Variants of a minibinder designed against ribosomal protein bS6

The target is the bacterial small ribosomal subunit protein bS6.

Target sequence: MTKGGKMLNKYESMVVITPTLSEENAKKENESIKDFIKKNGGEILNSDEWGKKRLAYQINKFKEGYYFINYFTLDSTKLTKLDRFYKLHEYVIRNNILTK

Starting binder sequence: GEEEDREIVELFIRVFRRAVRRGNSPADAALRFIAQYGDRLTVPAVEQIIGFLIHEATRATDEKLKDEILLAIDLFIDFKDELLQ

Modelled complex:
Amino acid sequence: MTKGGKMLNKYESMVVITPTLSEENAKKENESIKDFIKKNGGEILNSDEWGKKRLAYQINKFKEGYYFINYFTLDSTKLTKLDRFYKLHEYVIRNNILTK
Amino acid sequence: GEEEDREIVELFIRVFRRAVRRGNSPADAALRFIAQYGDRLTVPAVEQIIGFLIHEATRATDEKLKDEILLAIDLFIDFKDELLQ
């Protein structure tokens, strides 16, 4: 769907935030992620909060994390920028982006 | 190609549903599936599997089941990351 003359695709992204934060502060970090998406011309369609959950045993230094699922639109040329934002983010310990 | 991806995604779905129906661990089923079929899993197939699992986790009303599906999602996300390296 095009908005403002840009080609926008739909995405589903799971973000896991470090368990060292309080639930309230983890929620604020997910709001910051949503703000970043909006600043880059995207729109938040929905956001699910799954809370603190155990991570798979074989893959982590941490045993748990706060799970969020964000549904949004974004120009496909901005995905690299979002990916970099996740990778540089101090509190994001796992992420995934799926095209819908 | 696309047909092989569809076939392996459908196979995983059957394996997953059988595990849930029998009261077996979906996370264990995912681990075994990756071990057995990892050479045939492409990024698009893994993405479809992850999407399916997120949908199933969202629908699940049993917290134990939801937790097990989440572990399976983590396993496939890690595998996707390995394929992309």

All structures and binding effects described here are predicted, and none is measured.

The binder edit I54R, in helix 3, comes out behind the starting sequence in the prediction. It replaces a branched hydrophobic side chain with a long, positively charged one. Neither sequence is placed reliably on the target, so contacts cannot explain the difference. The starting sequence remains the parent sequence, on which further edits are made.

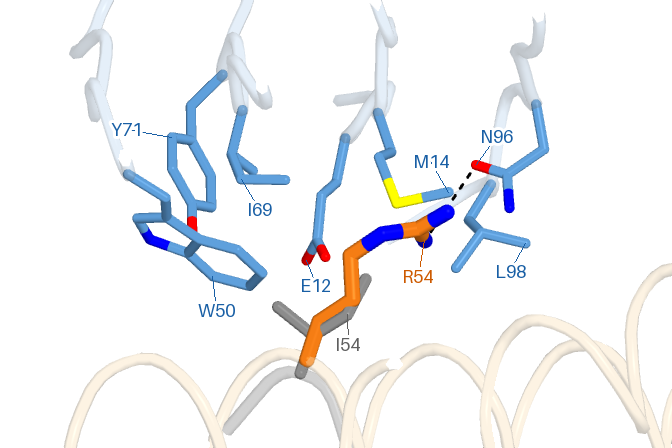
Binder edit I54R, with the old side chain in gray, the new one in orange and target residues including E12, W50 and I69 in blue. Dashes in these pictures mark polar contacts in a single prediction; the description keeps to bonds found in a majority of the models.

K80H, in helix 4, also falls behind in the prediction. Histidine is shorter than lysine and mostly uncharged, but without a dependable model of either complex the loss cannot be traced to an interaction. The parent sequence keeps K80.

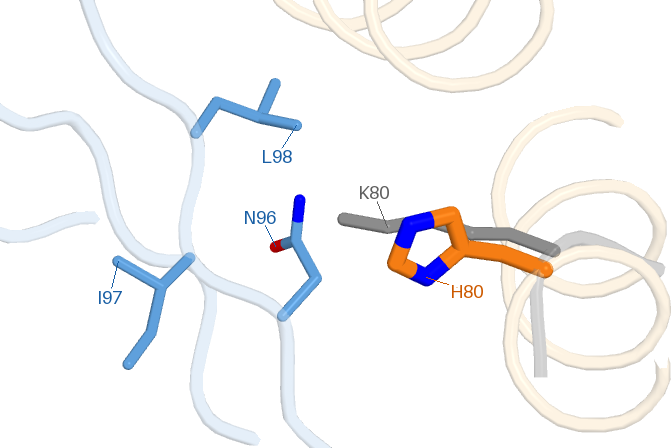
Binder edit K80H with target N96, I97 and L98.

With L31E, in helix 2, the variant comes out far ahead, and the binder now takes a defined position on the target. E31 only grazes target Y57, too little contact to explain so large a predicted gain. One possibility is that replacing an exposed leucine with a charged residue removes a hydrophobic patch that favored competing arrangements. L31E is carried forward.

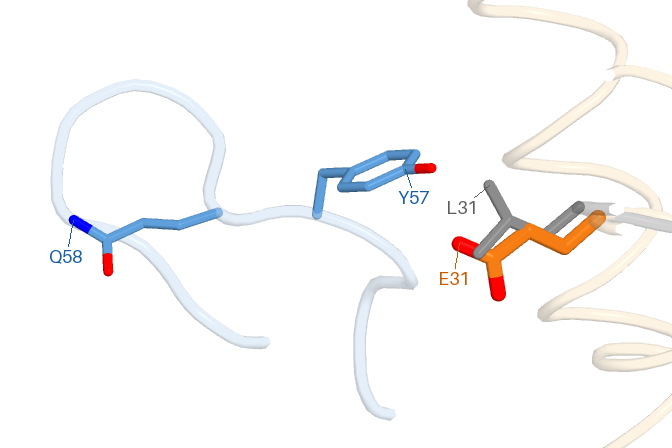
Binder edit L31E with target Y57 and Q58.

I54R, now made on the parent sequence carrying E31, lands far behind in the prediction. Binder I54 rests against target E12, whereas the arginine variant has no reliable placement. Although arginine could in principle pair with that glutamate, the result suggests that the site accommodates a bulky charged group poorly. I54 is retained.

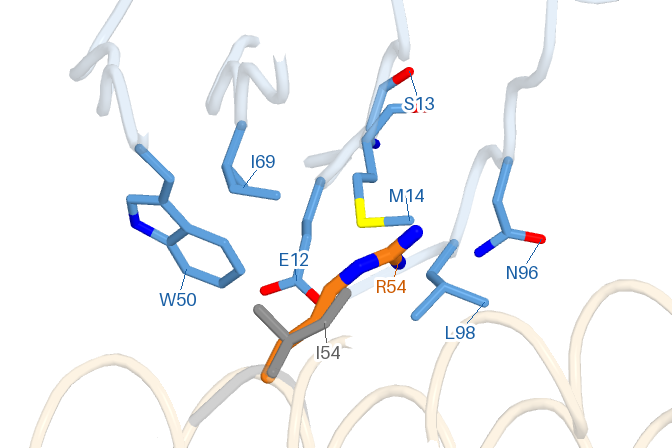
Binder edit I54R, overlaid on the pose of the parent sequence, with target residues including E12, M14 and W50.

D78M, in helix 4, comes out about level with the parent sequence. Binder D78 lies against target Y57 and forms a salt bridge with target R94, and methionine keeps only the tyrosine contact. The salt bridge may contribute little, or a more hydrophobic neighbor for the ring may offset its loss. The edit is not kept.

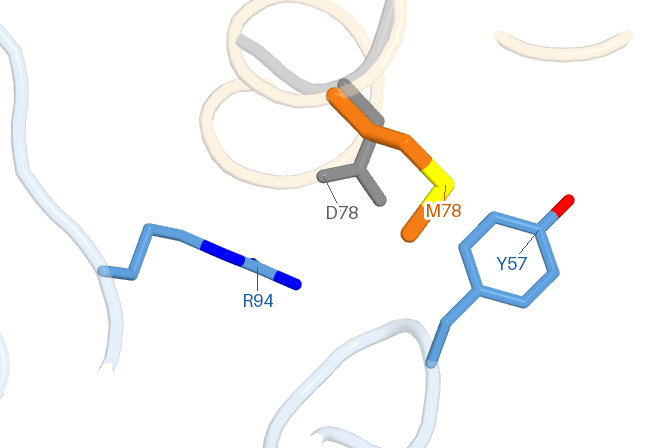
Binder edit D78M with target Y57 and R94.

The prediction puts I54Y behind the parent sequence. Tyrosine keeps the contact with target E12, reaches target M14 and L98, and hydrogen bonds to target N96, while binder K80 gains a hydrogen bond to the backbone of target I97. These additions do not explain the loss. Taken with I54R, the result suggests that a compact nonpolar side chain fits here better than a larger, more polar one, and I54 stays.

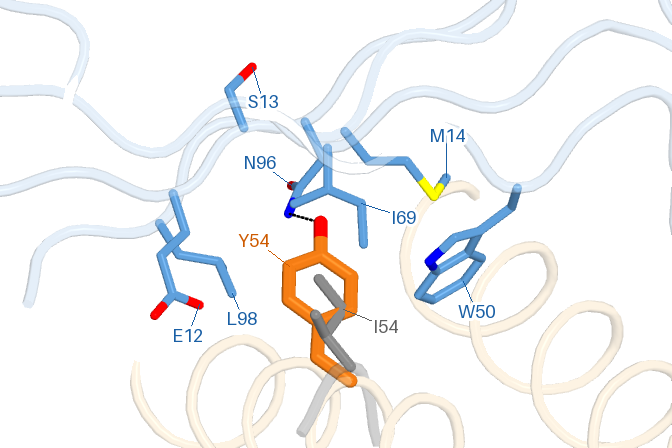
Binder edit I54Y with target residues including E12, M14, N96 and L98.

L71Y, in helix 4, leaves the prediction essentially unchanged. Leucine and tyrosine both sit against A56 in a target loop, so the ring finds no new partner. Elsewhere, binder K80 gains the hydrogen bond to the backbone of target I97, and binder L75 loses contact with target A56. The position appears to tolerate a larger residue, but the edit is not carried forward.

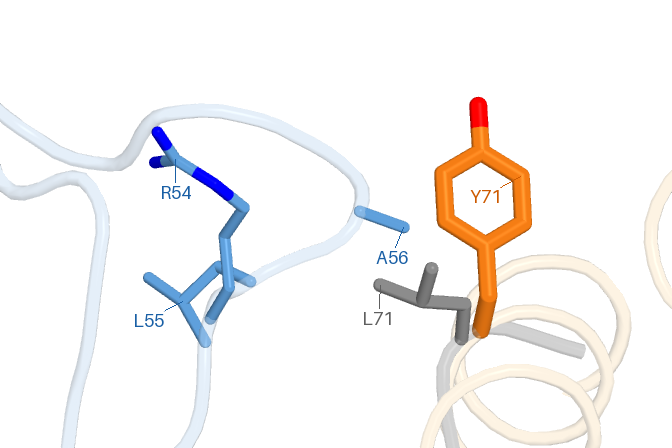
Binder edit L71Y with target R54, L55 and A56.

G51K+L70D comes out far behind, and the complex is no longer modelled with confidence. In the parent sequence, G51 in helix 3 only brushes target E12 and L98, while L70 in helix 4 packs against target W50 and K53. Placing a charged aspartate against the tryptophan ring is a plausible cause, since it would have to shed water there, but the lysine may also contribute. Neither edit is kept.

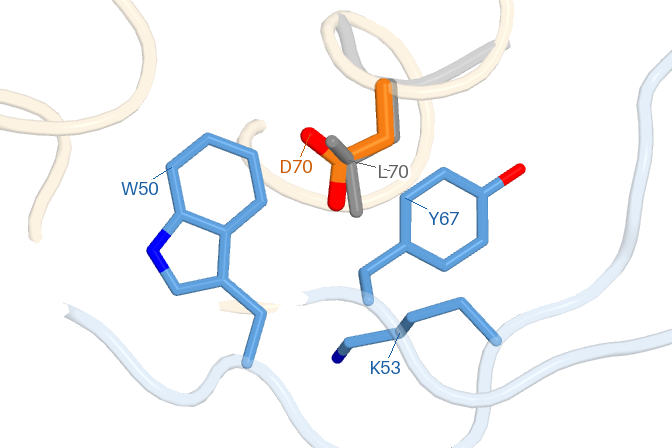
Binder edit L70D, overlaid on the pose of the parent sequence, with target W50, K53 and Y67.

D67Y+D74P, both in helix 4, trails the parent sequence in the prediction. Binder D67 forms a salt bridge with target K53, while tyrosine instead contacts target L55 and hydrogen bonds to the backbone of target A56. Binder D74 hydrogen bonds to that same backbone and to target Y67, and forms a salt bridge with target R94. Proline makes none of these bonds and merely lies against target K63 and R94.

The changes spread further: binder E31 gains hydrogen bonds to target Y57 and Q58, binder E47 and I50 lose target L98, and binder E63 loses its salt bridge with target K53. Loss of the aspartate interactions, perhaps with distortion of the helix by proline, may shift the whole binder. The two edits cannot be judged separately, and both aspartates are retained.

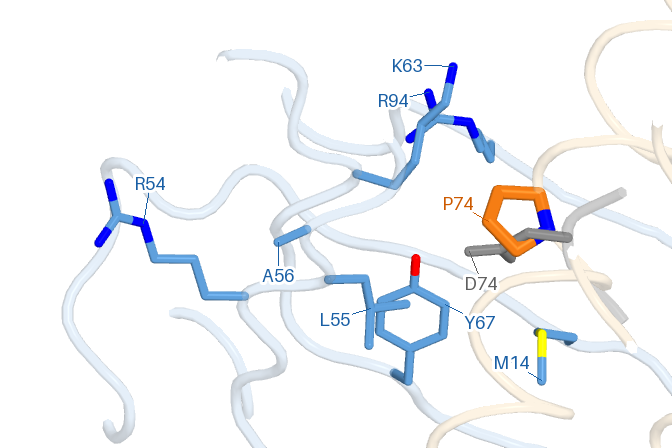
Binder edit D74P with target residues including A56, K63, Y67 and R94.

K80Y comes out behind in the prediction. Binder K80 donates a hydrogen bond to target N96, whereas tyrosine makes no consistent contact with the target. As histidine also fares worse here, the site seems to suit a long, flexible donor more than a ring. K80 stays.

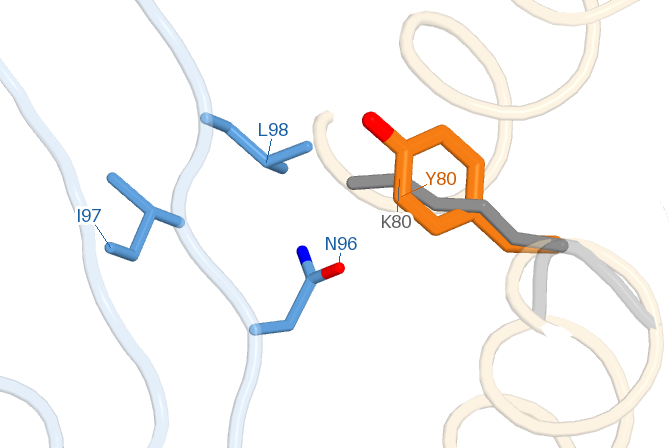
Binder edit K80Y with target N96, I97 and L98.

For A57M, in helix 3, the predicted result is roughly a tie. Alanine and methionine both touch target W50. Binder I77 gains contact with target M14, but binder D67 loses its salt bridge with target K53 and binder L75 loses target A56. The longer side chain seems to redistribute contacts without net benefit, and it is not adopted.

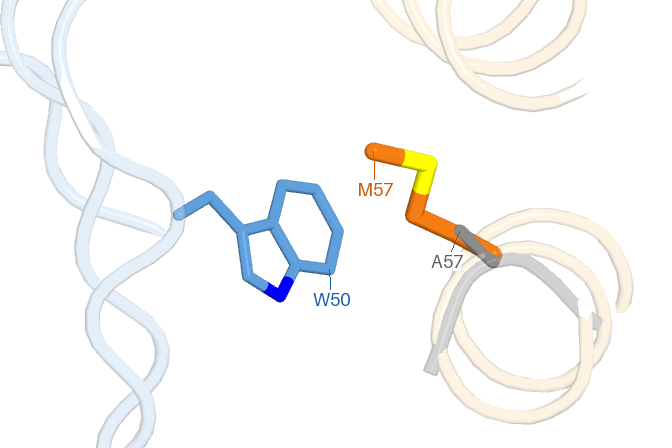
Binder edit A57M with target W50.

I50Y+T58S, both in helix 3, falls behind the parent sequence. The tyrosine keeps the contact of binder I50 with target L98 and adds target N96. Binder T58 lightly touches target D48, W50 and Y71, of which serine reaches only W50. Binder I77 again gains target M14. These modest changes offer no clear explanation for the predicted loss, which cannot be assigned to either edit. Both are dropped.

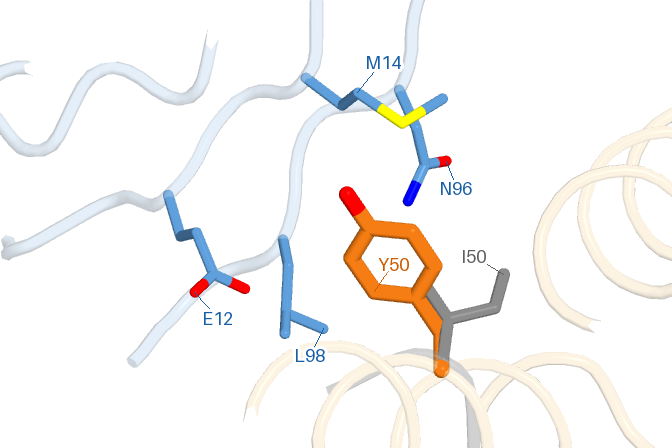
Binder edit I50Y with target E12, M14, N96 and L98.

G51R+L75I comes out ahead in the prediction. Where glycine scarcely reaches the target, binder R51 forms a salt bridge with target E12, lies along target L98 and hydrogen bonds to the backbone of target K100. In helix 4, I75 keeps the leucine's contact with target Y57 but not with target A56. Binder E47 also gains hydrogen bonds to the side chain and backbone of target T99, and binder K80 bonds to the backbone of target I97.

The new polar contacts offer a plausible explanation, although no variant isolates either edit. The result also suggests that positive charge at binder position 51 is not in itself the problem in G51K+L70D. Both G51R and L75I enter the parent sequence.

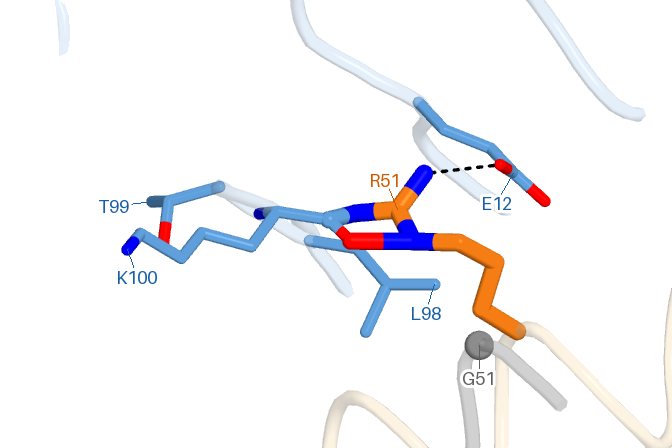
Binder edit G51R with target E12, L98, T99 and K100.

I50P drops far behind in the prediction. Binder I50 packs against target L98, which proline hardly reaches, and binder E47 loses both its contact with that leucine and its hydrogen bond to the backbone of target T99. Proline lacks the amide hydrogen needed for regular helical bonding, so it probably disturbs helix 3 as well as removing hydrophobic contact. I50 is retained.

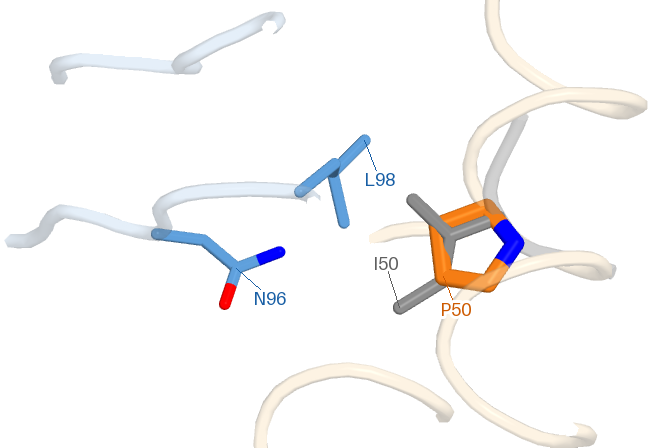
Binder edit I50P with target N96 and L98.

D78V moves ahead of the parent sequence in the prediction. Valine keeps the contact with target Y57 and gives up the salt bridge with target R94. Binder I77 now packs against that arginine and binder R51 against target E12, while binder I54 loses target W50. Since methionine removes the same charge without benefit, the compact shape of valine may be what matters, though the two edits are made on different parent sequences. D78V is carried forward.

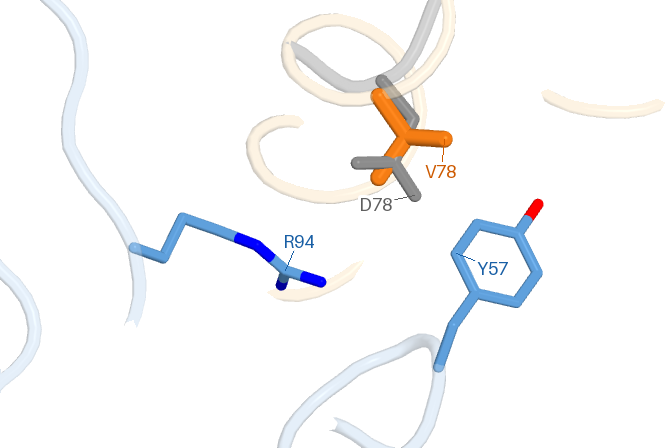
Binder edit D78V with target Y57 and R94.

The L70W variant comes out behind. Tryptophan retains the leucine's contacts with target W50 and K53 and adds target M14, Y67 and I69. Binder T58 settles against target W50, but the salt bridge between binder E63 and target K53 is lost. The large ring may crowd this part of the modelled interface and displace the lysine, so that touching more residues does not mean a better fit. The edit is not kept.

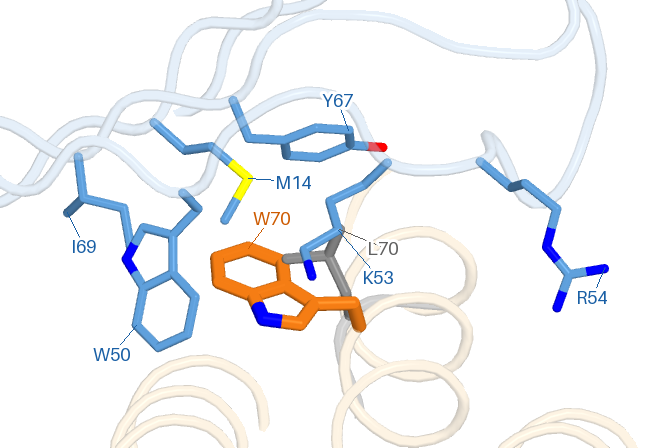
Binder edit L70W with target residues including M14, W50, K53 and Y67.

The prediction places L70V ahead of the parent sequence. Valine keeps target W50 and K53 as partners and adds target Y67. Binder I54 and I73 both gain contact with target W50, while binder R51 loses its packing against target E12 but keeps the salt bridge. A smaller nonpolar residue may let both helices close around the target tryptophan, a reading consistent with the losses for L70W and the pair containing L70D. L70V is carried forward.

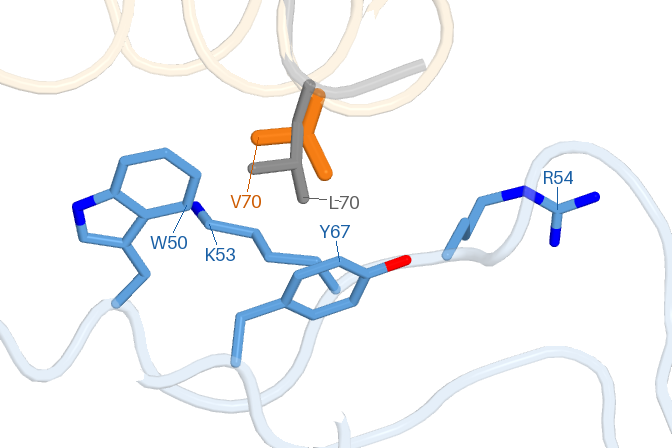
Binder edit L70V with target W50, K53, R54 and Y67.

The best design overall carries L31E+G51R+L70V+L75I+D78V. It comes out far ahead of the starting sequence in the prediction, and its interface, formed by helices 3 and 4, is modelled with confidence.

Final binder sequence: GEEEDREIVELFIRVFRRAVRRGNSPADAAERFIAQYGDRLTVPAVEQIIRFLIHEATRATDEKLKDEIVLAIDIFIVFKDELLQ

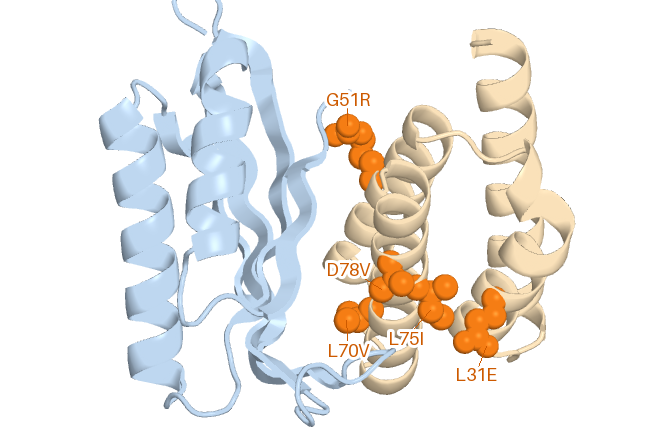
The final complex, with the target in pale blue, the binder in pale orange and the side chains that differ from the start as orange spheres.

Against this target, the predictions favor small to medium nonpolar side chains at the center of the interface. Binder I54, A57, V70 and I73 surround target W50, binder I73 and I77 cover target M14, and binder I50 meets target L98. Along the neighboring target loop, binder L71 contacts target A56, where tyrosine serves about equally well, and binder I75 and V78 lie against target Y57. At binder position 31, outside the main contact surface, glutamate is strongly favored over leucine.

Around this center, the predictions favor complementary charges and hydrogen bonds. Binder R51 pairs with target E12, binder E63 and D67 pair with target K53, and binder D74 links target R94, Y67 and the A56 backbone. Binder E47 and K80 bond to the target's C-terminal segment, from N96 to K100. Several of these roles rest on modelled contacts or paired edits alone, and the salt bridge from binder position 78 is dispensable.

The predictions disfavor arginine or tyrosine at binder position 54, tryptophan at 70, histidine or tyrosine at 80 and proline at 50. Aspartate at 70 and proline at 74 are also suspect, though each appears only alongside another edit. No newly introduced aromatic residue puts a variant ahead, even where it adds contacts, so the favored binder is one with intact helices, compact hydrophobic packing and well-placed polar partners.